The target is Replication factor A protein 3 from Candida, a subunit of the complex that coats single-stranded DNA. The site considered here is a patch of strands and adjoining loops that mixes hydrophobic and charged side chains, and the binder is a nanobody.

Target sequence: MSKIILIPSSLPQEYPDASISTPQRLRILAQVRQYIIHESTIIIDKVPTVTSQQSTPVKVDIFSGVVPGTIVNIDALYDGDTINPVEIYEVNGANFTPDNLQLIED

Starting nanobody: EVQLLESGGGEVQPGGSLRLSCAASGFTFSSNQMSWYRQAPGKQREWVSVIIKRGATDYAESVKGRFTISRDNAKNTLYLQMSSLRAEDTAVYYCAKHTLTPSGRLSPYWGQGTLVTVKP

In silico complex, binder last:
């Protein structure tokens, strides 16, 4: 059972007890803002068309060549410190709205 | 070149135990998230377990409490300790390293698999 996270930067507040011994399995909908080649990481943030809530960019360690601007659905394990993708799906986010979120949760 | 070689499969009675091993080479093992998948006859391949770089683990609900994933970074080896085995655990088990494709999808590198048969 997973909740879709729309604000990646809110994870420490939403899951303050997450840790290596009690990780949280989460699904994150986010936009890739940057790919940092030499660190094998991406920077993700909210998809602006899905929510107006405040968000700040979050670094994710992956072995990735993902193009900035790509919208991704990340099946992740959050250990209280890092977001660790188990699977990543590129999604067509051109028409995402709050009403369309049900289509990707399942 | 990435190579993953699974071993340790075999036949076992219900309630029995097996330990699977996956010997890894061709990449920095300790820096990589590793997973186990399985494929039963006539079924799609399914995720079983993951261990991330920092050591957190997770399991499919069907195996939680019975299987334990672990790794030995000095030996470049991934393990799956299986206990309380059931007939529905019969499958070919695959060790996997996750790699992101140019399209942004994770595409695991797969081993050849090792067969686990739990007798009915």
């Amino acid at each position: 059972m997973s909740k879709i996270i729309l604000i990646p930067s809110s994870l420490p507040q939403e899951y303050p007890d997450a840790s290596i011994s009690t990780p949280q399995r989460l699904r994150i909908l986010a936009q890739v803002r940057q790919y940092i080649i030499h660190e094998s990481t991406i920077i993700i943030d909210k998809v602006p068309t899905v929510t107006s809530q405040q968000s700040t960019p979050v670094k994710v360690d992956i072995f990735s060549g993902v193009v900035p601007g790509t919208i991704v659905n990340i099946d992740a394990l959050y250990d209280g410190d890092t977001i660790n993708p188990v699977e990543i799906y590129e999604v067509n986010g051109a028409n995402f709205t709050p009403d369309n979120l049900q289509l990707i949760e399942d | 070149e990435v190579q993953l070689l699974e071993s340790g499969g075999g036949e076992v009675q219900p309630g029995g135990s097996l330990r699977l091993s996956c010997a890894a080479s061709g990449f920095t093992f300790s820096s990589n998230q590793m997973s186990w998948y399985r494929q039963a006859p006539g079924k799609q391949r399914e995720w079983v377990s993951v261990i991330i770089k920092r050591g957190a683990t997770d399991y499919a609900e069907s195996v939680k409490g019975r299987f334990t994933i672990s790794r030995d970074n000095a030996k470049n080896t991934l393990y799956l300790q299986m206990s309380s085995l059931r007939a529905e655990d019969t499958a070919v088990y695959y060790c996997a390293k996750h790699t992101l494709t140019p399209s942004g999808r994770l595409s695991p590198y797969w081993g050849q698999g090792t067969l686990v048969t739990v007798k009915p």

Every statement about binding is a prediction drawn from a modelled interface, so structures and outcomes alike are computed, not measured. Numbering runs sequentially along each chain and follows no antibody scheme.

At the start, the binder's CDR2 lies against target Ile20, Arg25, Asp79 and their neighbours, while CDR3 reaches target Ser64, Glu87 and Ile88. Binder Gln33 hydrogen-bonds to the backbone of target Pro85, and framework residues Tyr37 and Trp47 meet target Glu87 and Arg25, respectively.

## Trial 1: Ile52Thr and Ala56Ser

Binder Ile52 rests against target Asp79 and Asn84, and Ala56 against target Ile20 and Pro23. Bearing Ile52Thr and Ala56Ser, the binder is predicted to bind less strongly than the starting design, which is retained. No reliable pose emerges. Both edits put hydroxyls at nonpolar positions, where they may be costly to bury.

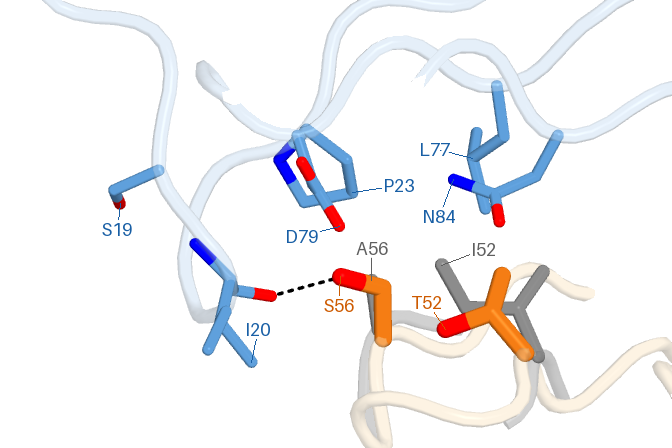
Ala56Ser and Ile52Thr, with old side chains in gray, new ones in orange, and target residues including Ile20, Pro23, Asp79 and Asn84 in blue. In every panel, a dashed line is a polar contact in that particular model; a bond that most other predictions lack is treated as absent in the text.

## Trial 2: Lys53Ile and Ser103Thr

Neither Lys53 in CDR2 nor Ser103 in CDR3 touches the target consistently. If Lys53Ile and Ser103Thr are engineered in, the target is expected to find the binder a looser partner, and both are dropped. The complex cannot be modelled with confidence, and the earlier contacts do not explain the loss.

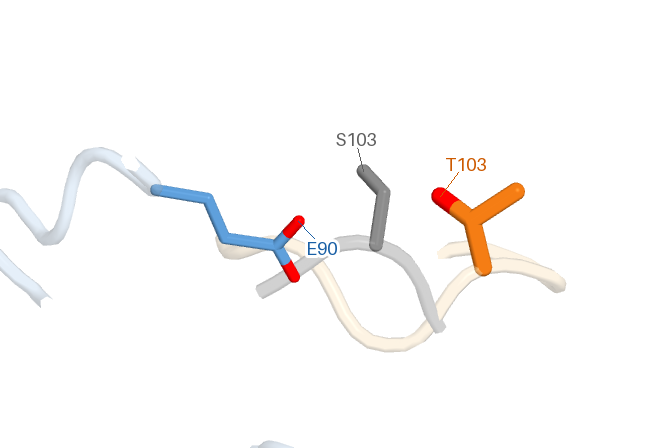
Ser103Thr near target Glu90.

## Trial 3: Ile52Val and Leu100Ile

Binder Ile52 contacts target Asp79 and Asn84, while Leu100 in CDR3 contacts target Ser64. Our model suggests that Ile52Val with Leu100Ile enhances recognition, and both are carried forward. Val52 keeps target Asn84, and Ile100 now meets target Ile88. That hydrophobic partner may suit an aliphatic side chain better than serine does, although either edit could be responsible.

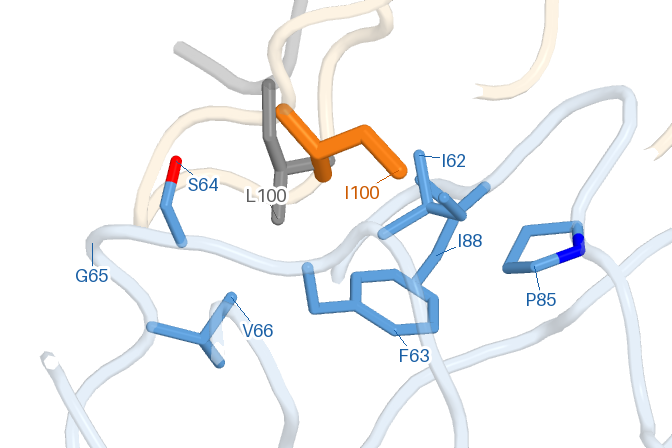
Leu100Ile among target Phe63, Ser64, Pro85 and Ile88.

## Trial 4: Ala56Val and Leu106Tyr

Binder Ala56 sits against target Ile20 and Pro23, and Leu106 in CDR3 against target Glu87. With Ala56Val and Leu106Tyr, the binder is predicted to bind far less strongly than the best design so far, so neither is kept. Its placement becomes uncertain. Both side chains grow, and crowding at either position is plausible.

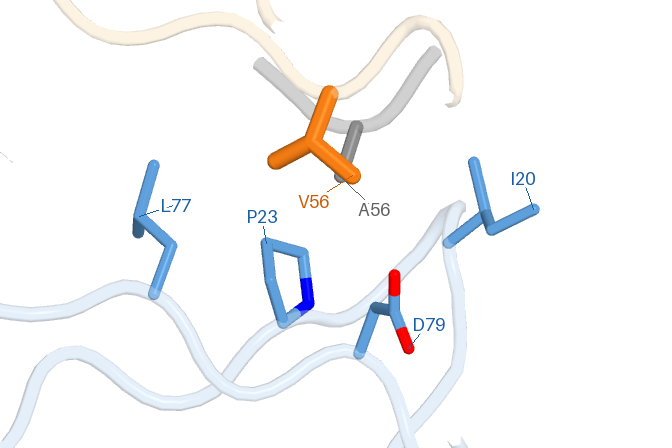
Ala56Val beside target Ile20, Pro23, Leu77 and Asp79.

## Trial 5: Ser31Trp and His98Tyr

Ser31 in CDR1 has no lasting target contact, and His98 in CDR3 only grazes target Val86. If Ser31Trp and His98Tyr are introduced, the binder is expected to be a looser partner, and the pair is set aside. No dependable structure results, but there may be too little room for one of the larger rings.

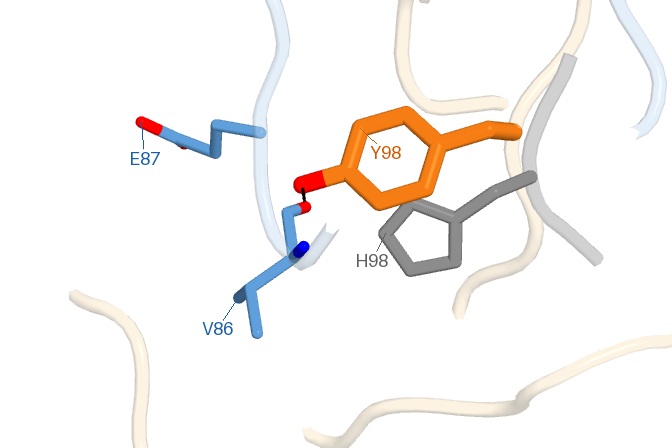
His98Tyr near target Val86 and Glu87.

## Trial 6: Arg54Asn and Ser103Asn

Arg54 in CDR2 lies against target Ile20, forms salt bridges with target Asp79 and Asp81, and hydrogen-bonds to the Asp79 backbone. Binder Ser103 brushes target Tyr89 and Glu90. Our model suggests that Arg54Asn with Ser103Asn greatly hinders recognition, and both are discarded. The pose is unresolved. A likely cause is that short, neutral asparagine cannot replace arginine's charge pairing.

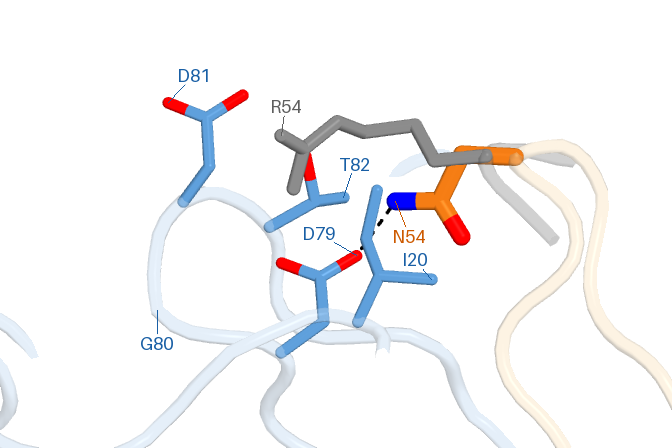
Arg54Asn facing target Ile20, Asp79 and Asp81.

## Trial 7: His98Gly

Binder His98 makes only marginal contact with target Val86. Bearing His98Gly, the binder is predicted to bind more strongly and becomes the best design so far. Gly98 has no steady contact itself, but binder Thr99 now meets target Pro85 and hydrogen-bonds to its backbone. Binder Tyr37 regains its hydrogen bond to target Glu87, while Ile100 loses its packing against target Ile88. Glycine's small size or flexibility probably lets CDR3 settle along the target strand.

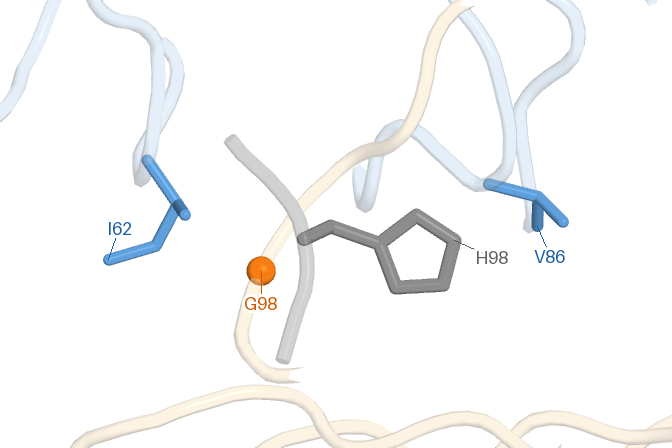
His98Gly near target Ile62 and Val86.

## Trial 8: Thr99Ser

Besides its backbone hydrogen bond, binder Thr99 contacts target Phe63, Pro85, Glu87 and Ile88. If Thr99Ser is engineered in, the target is expected to find an essentially unchanged partner, so threonine stays. Ser99 keeps the hydrogen bond and still touches target Pro85 and Ile88, while binder Tyr109 picks up target Phe63. The methyl group appears dispensable.

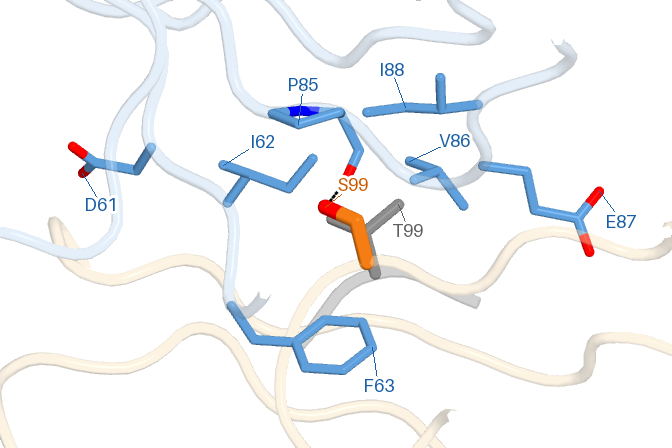
Thr99Ser among target Phe63, Pro85, Glu87 and Ile88.

## Trial 9: Val50Ala and Arg105His

Val50 in CDR2 leans on target Val86, and Arg105 in CDR3 forms a salt bridge with target Glu90. Our model suggests that Val50Ala with Arg105His severely hinders recognition, and neither is adopted. No trustworthy pose is found. Alanine offers less hydrophobic surface and histidine is mostly uncharged, so either contact, or both, may be lost.

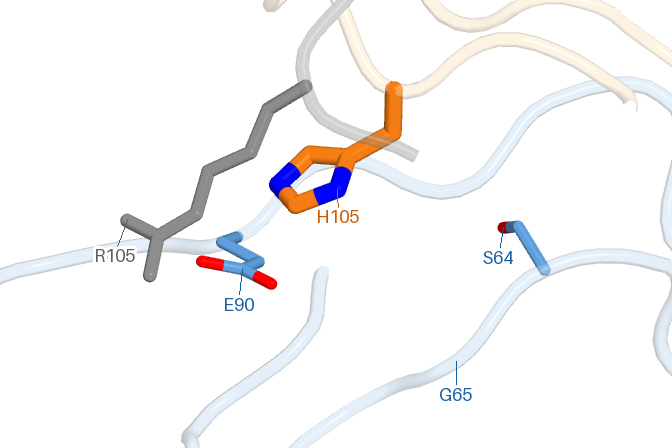
Arg105His near target Ser64, Gly65 and Glu90.

## Trial 10: Val52Phe and Gly98Gln

Binder Val52 touches target Asn84, whereas Gly98 has no persistent partner. Bearing Val52Phe and Gly98Gln, the binder is predicted to bind much less strongly, and the edits are rejected. The model cannot place it reliably. Phenylalanine may overfill its position, and glutamine may undo the loop adjustment that glycine allows.

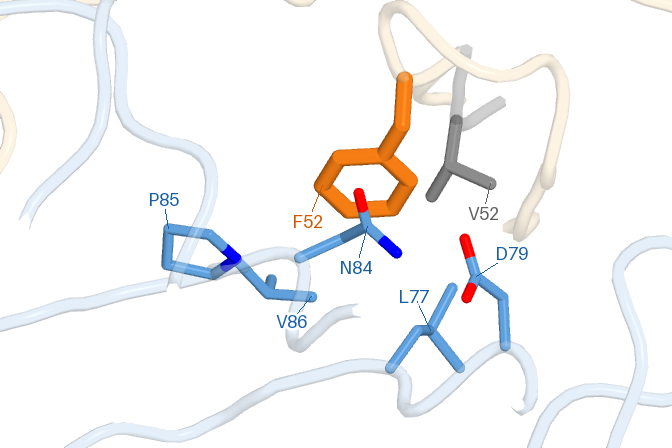
Val52Phe beside target Leu77, Asp79, Asn84 and Val86.

## Trial 11: Lys97Val and Thr99Ser

Lys97 in CDR3 makes no regular target contact, while Thr99 hydrogen-bonds to target Pro85 and also touches target Phe63, Glu87 and Ile88. If Lys97Val and Thr99Ser are introduced, the target is expected to find a tighter partner, and both are carried forward. Val97 now gathers around target Phe63 with binder Val2, Phe27 and Tyr109, and Ser99 preserves the hydrogen bond. Because Thr99Ser alone is about neutral, the gain probably comes from valine completing a hydrophobic cluster that lysine's charge disfavors.

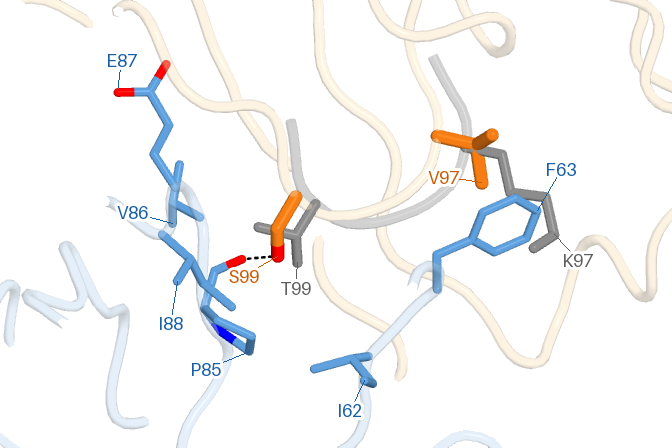
Lys97Val and Thr99Ser with target Phe63, Pro85, Glu87 and Ile88.

## Trial 12: Leu106Val and Tyr109Ala

Binder Leu106 now lacks a stable contact, and Tyr109 in CDR3 lies against target Phe63. Our model suggests that Leu106Val with Tyr109Ala has little effect on recognition, so the best design so far stands. Val106 skims target Ser64 and Val66, and Ala109 scarcely reaches target Phe63. The tyrosine ring seems nonessential, unless the other edit offsets its loss.

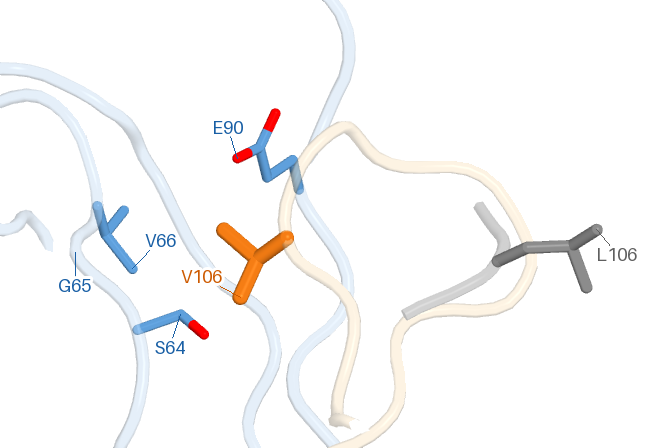
Leu106Val near target Ser64, Val66 and Glu90, with the old binder laid onto the new pose.

## Trial 13: Gly55Val and Asp58Trp

In CDR2, Gly55 lightly touches target Ile20, while Asp58 forms a salt bridge with target Arg25 and contacts target Leu77. Bearing Gly55Val and Asp58Trp, the binder is predicted to bind far less strongly, and neither is kept. No clear binding geometry remains. Tryptophan replaces a complementary charge with bulk, and valine may strain the turn, so either could account for the loss.

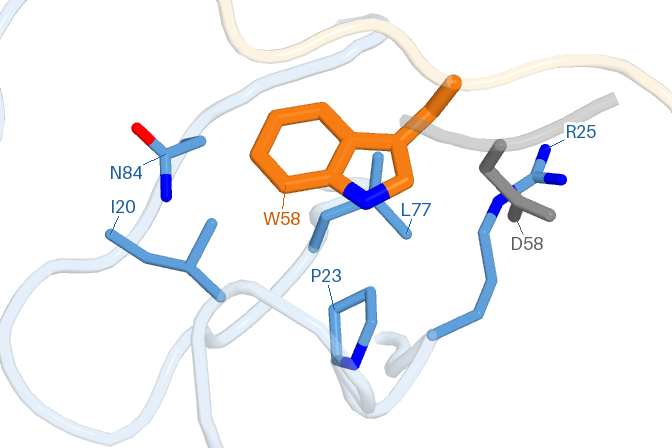
Asp58Trp near target Pro23, Arg25 and Leu77.

## Trial 14: Arg54Tyr and Ser99Leu

Binder Arg54 pairs with target Asp79 and Asp81, and Ser99 hydrogen-bonds to the backbone of target Pro85. If Arg54Tyr and Ser99Leu are engineered in, the binder is expected to be a much looser partner, and both are dropped. The structure is too uncertain to read, but tyrosine lacks the charge and leucine the hydroxyl that those interactions need, and either absence may matter.

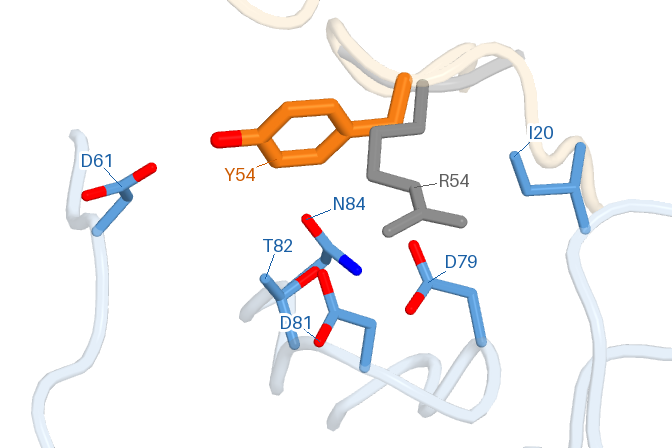
Arg54Tyr facing target Ile20, Asp79 and Asp81.

## Trial 15: Tyr109Phe

Binder Tyr109 rests on target Phe63. Our model suggests that Tyr109Phe does not appreciably affect recognition, and tyrosine is retained. Phe109 makes the same contact, implying that the hydroxyl contributes little.

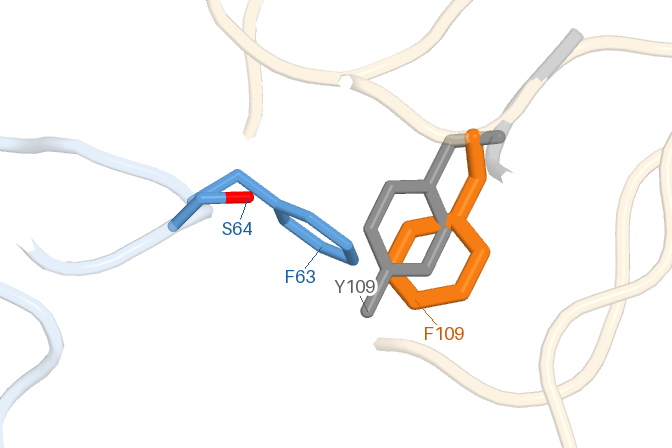
Tyr109Phe beside target Phe63 and Ser64.

## Trial 16: Gly98Ile and Tyr109Ile

Binder Gly98 now grazes target Phe63 and Val86, and Tyr109 contacts the same phenylalanine. Bearing Gly98Ile and Tyr109Ile, the binder is predicted to bind much less strongly, and the pair is discarded. The pose shifts, leaving both isoleucines in only faint contact with target Phe63. Binder Ser99 loses its hydrogen bond to target Pro85, and both it and binder Thr101 lose their packing against target Ile88. Since position 109 tolerates other changes, bulk at 98 is the likelier cause.

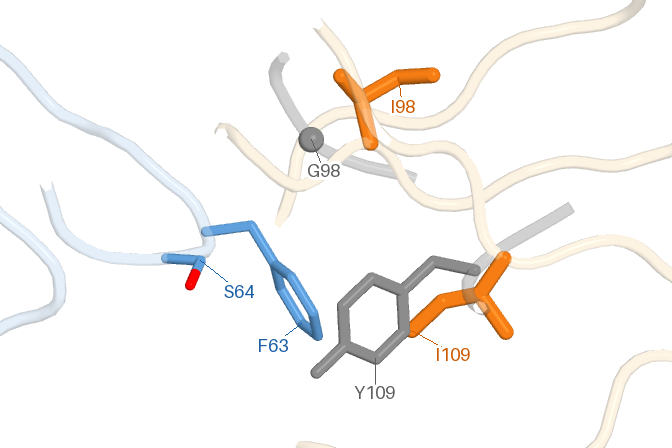
Gly98Ile and Tyr109Ile near target Phe63 and Ser64.

## Trial 17: Arg54Asp and Ile100Val

Binder Arg54 bridges target Asp79 and Asp81, while Ile100 only brushes target Val86, Glu87 and Ile88. If Arg54Asp and Ile100Val are introduced, the target is expected to find a far looser partner, so neither is adopted. Asp54 still touches target Ile20 but brings negative charge close to both target aspartates. Val100 keeps the same light contacts, and binder Ser99 gains packing against target Pro85. Replacing attraction with repulsion is the most plausible explanation.

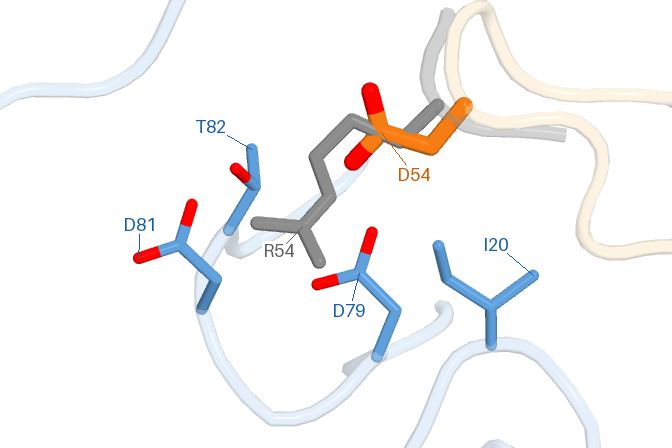
Arg54Asp beside target Ile20, Asp79, Asp81 and Thr82.

## Trial 18: Pro102Ala

Pro102 in CDR3 sits against target Tyr89. Our model suggests that Pro102Ala leaves recognition about the same, and proline stays. Ala102 maintains the contact, so a small nonpolar side chain appears sufficient.

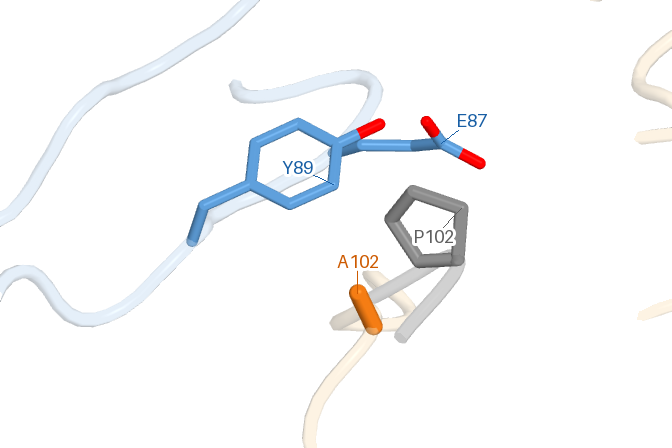
Pro102Ala near target Glu87 and Tyr89.

## The best design and what the target favors

The best design overall comes from trial 11 and carries Ile52Val, Lys97Val, His98Gly, Thr99Ser and Leu100Ile. It is predicted to bind far more strongly than the start, with moderate confidence in the modelled interface.

Final sequence: EVQLLESGGGEVQPGGSLRLSCAASGFTFSSNQMSWYRQAPGKQREWVSVIVKRGATDYAESVKGRFTISRDNAKNTLYLQMSSLRAEDTAVYYCAVGSITPSGRLSPYWGQGTLVTVKP

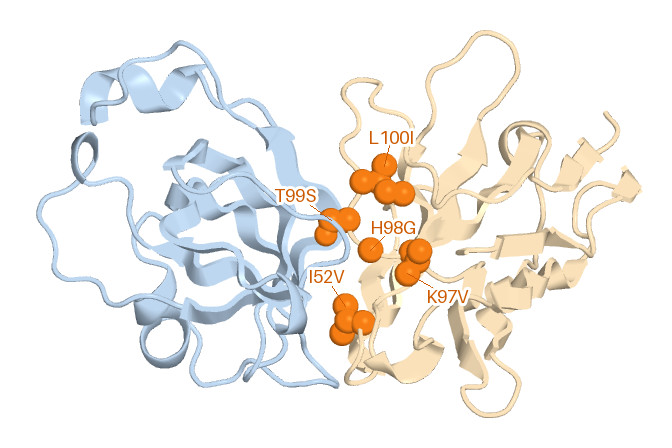
The whole final complex, with the target in pale blue, the binder in pale orange and side chains that differ from the start as orange spheres.

In CDR2, the predictions favor complementary charges: Arg54 against target Asp79 and Asp81 and, on thinner evidence, Asp58 against target Arg25. Binder Lys53 also pairs with target Asp61 in the final model. Around these, compact nonpolar residues are preferred at 50, 52 and 56, although those positions are tested only in paired edits.

In CDR3, they favor a hydrophobic residue at 97 facing target Phe63, glycine at 98, and a small hydroxyl side chain at 99 for the backbone of target Pro85. Binder Gln33, Tyr37 and Trp47, never edited, engage the same target strand. Positions 102 and 109 appear more forgiving.

The predictions argue against removing or reversing the charge at 54, restoring bulk at 98, losing the hydroxyl at 99, or placing large or polar side chains at the compact CDR2 positions.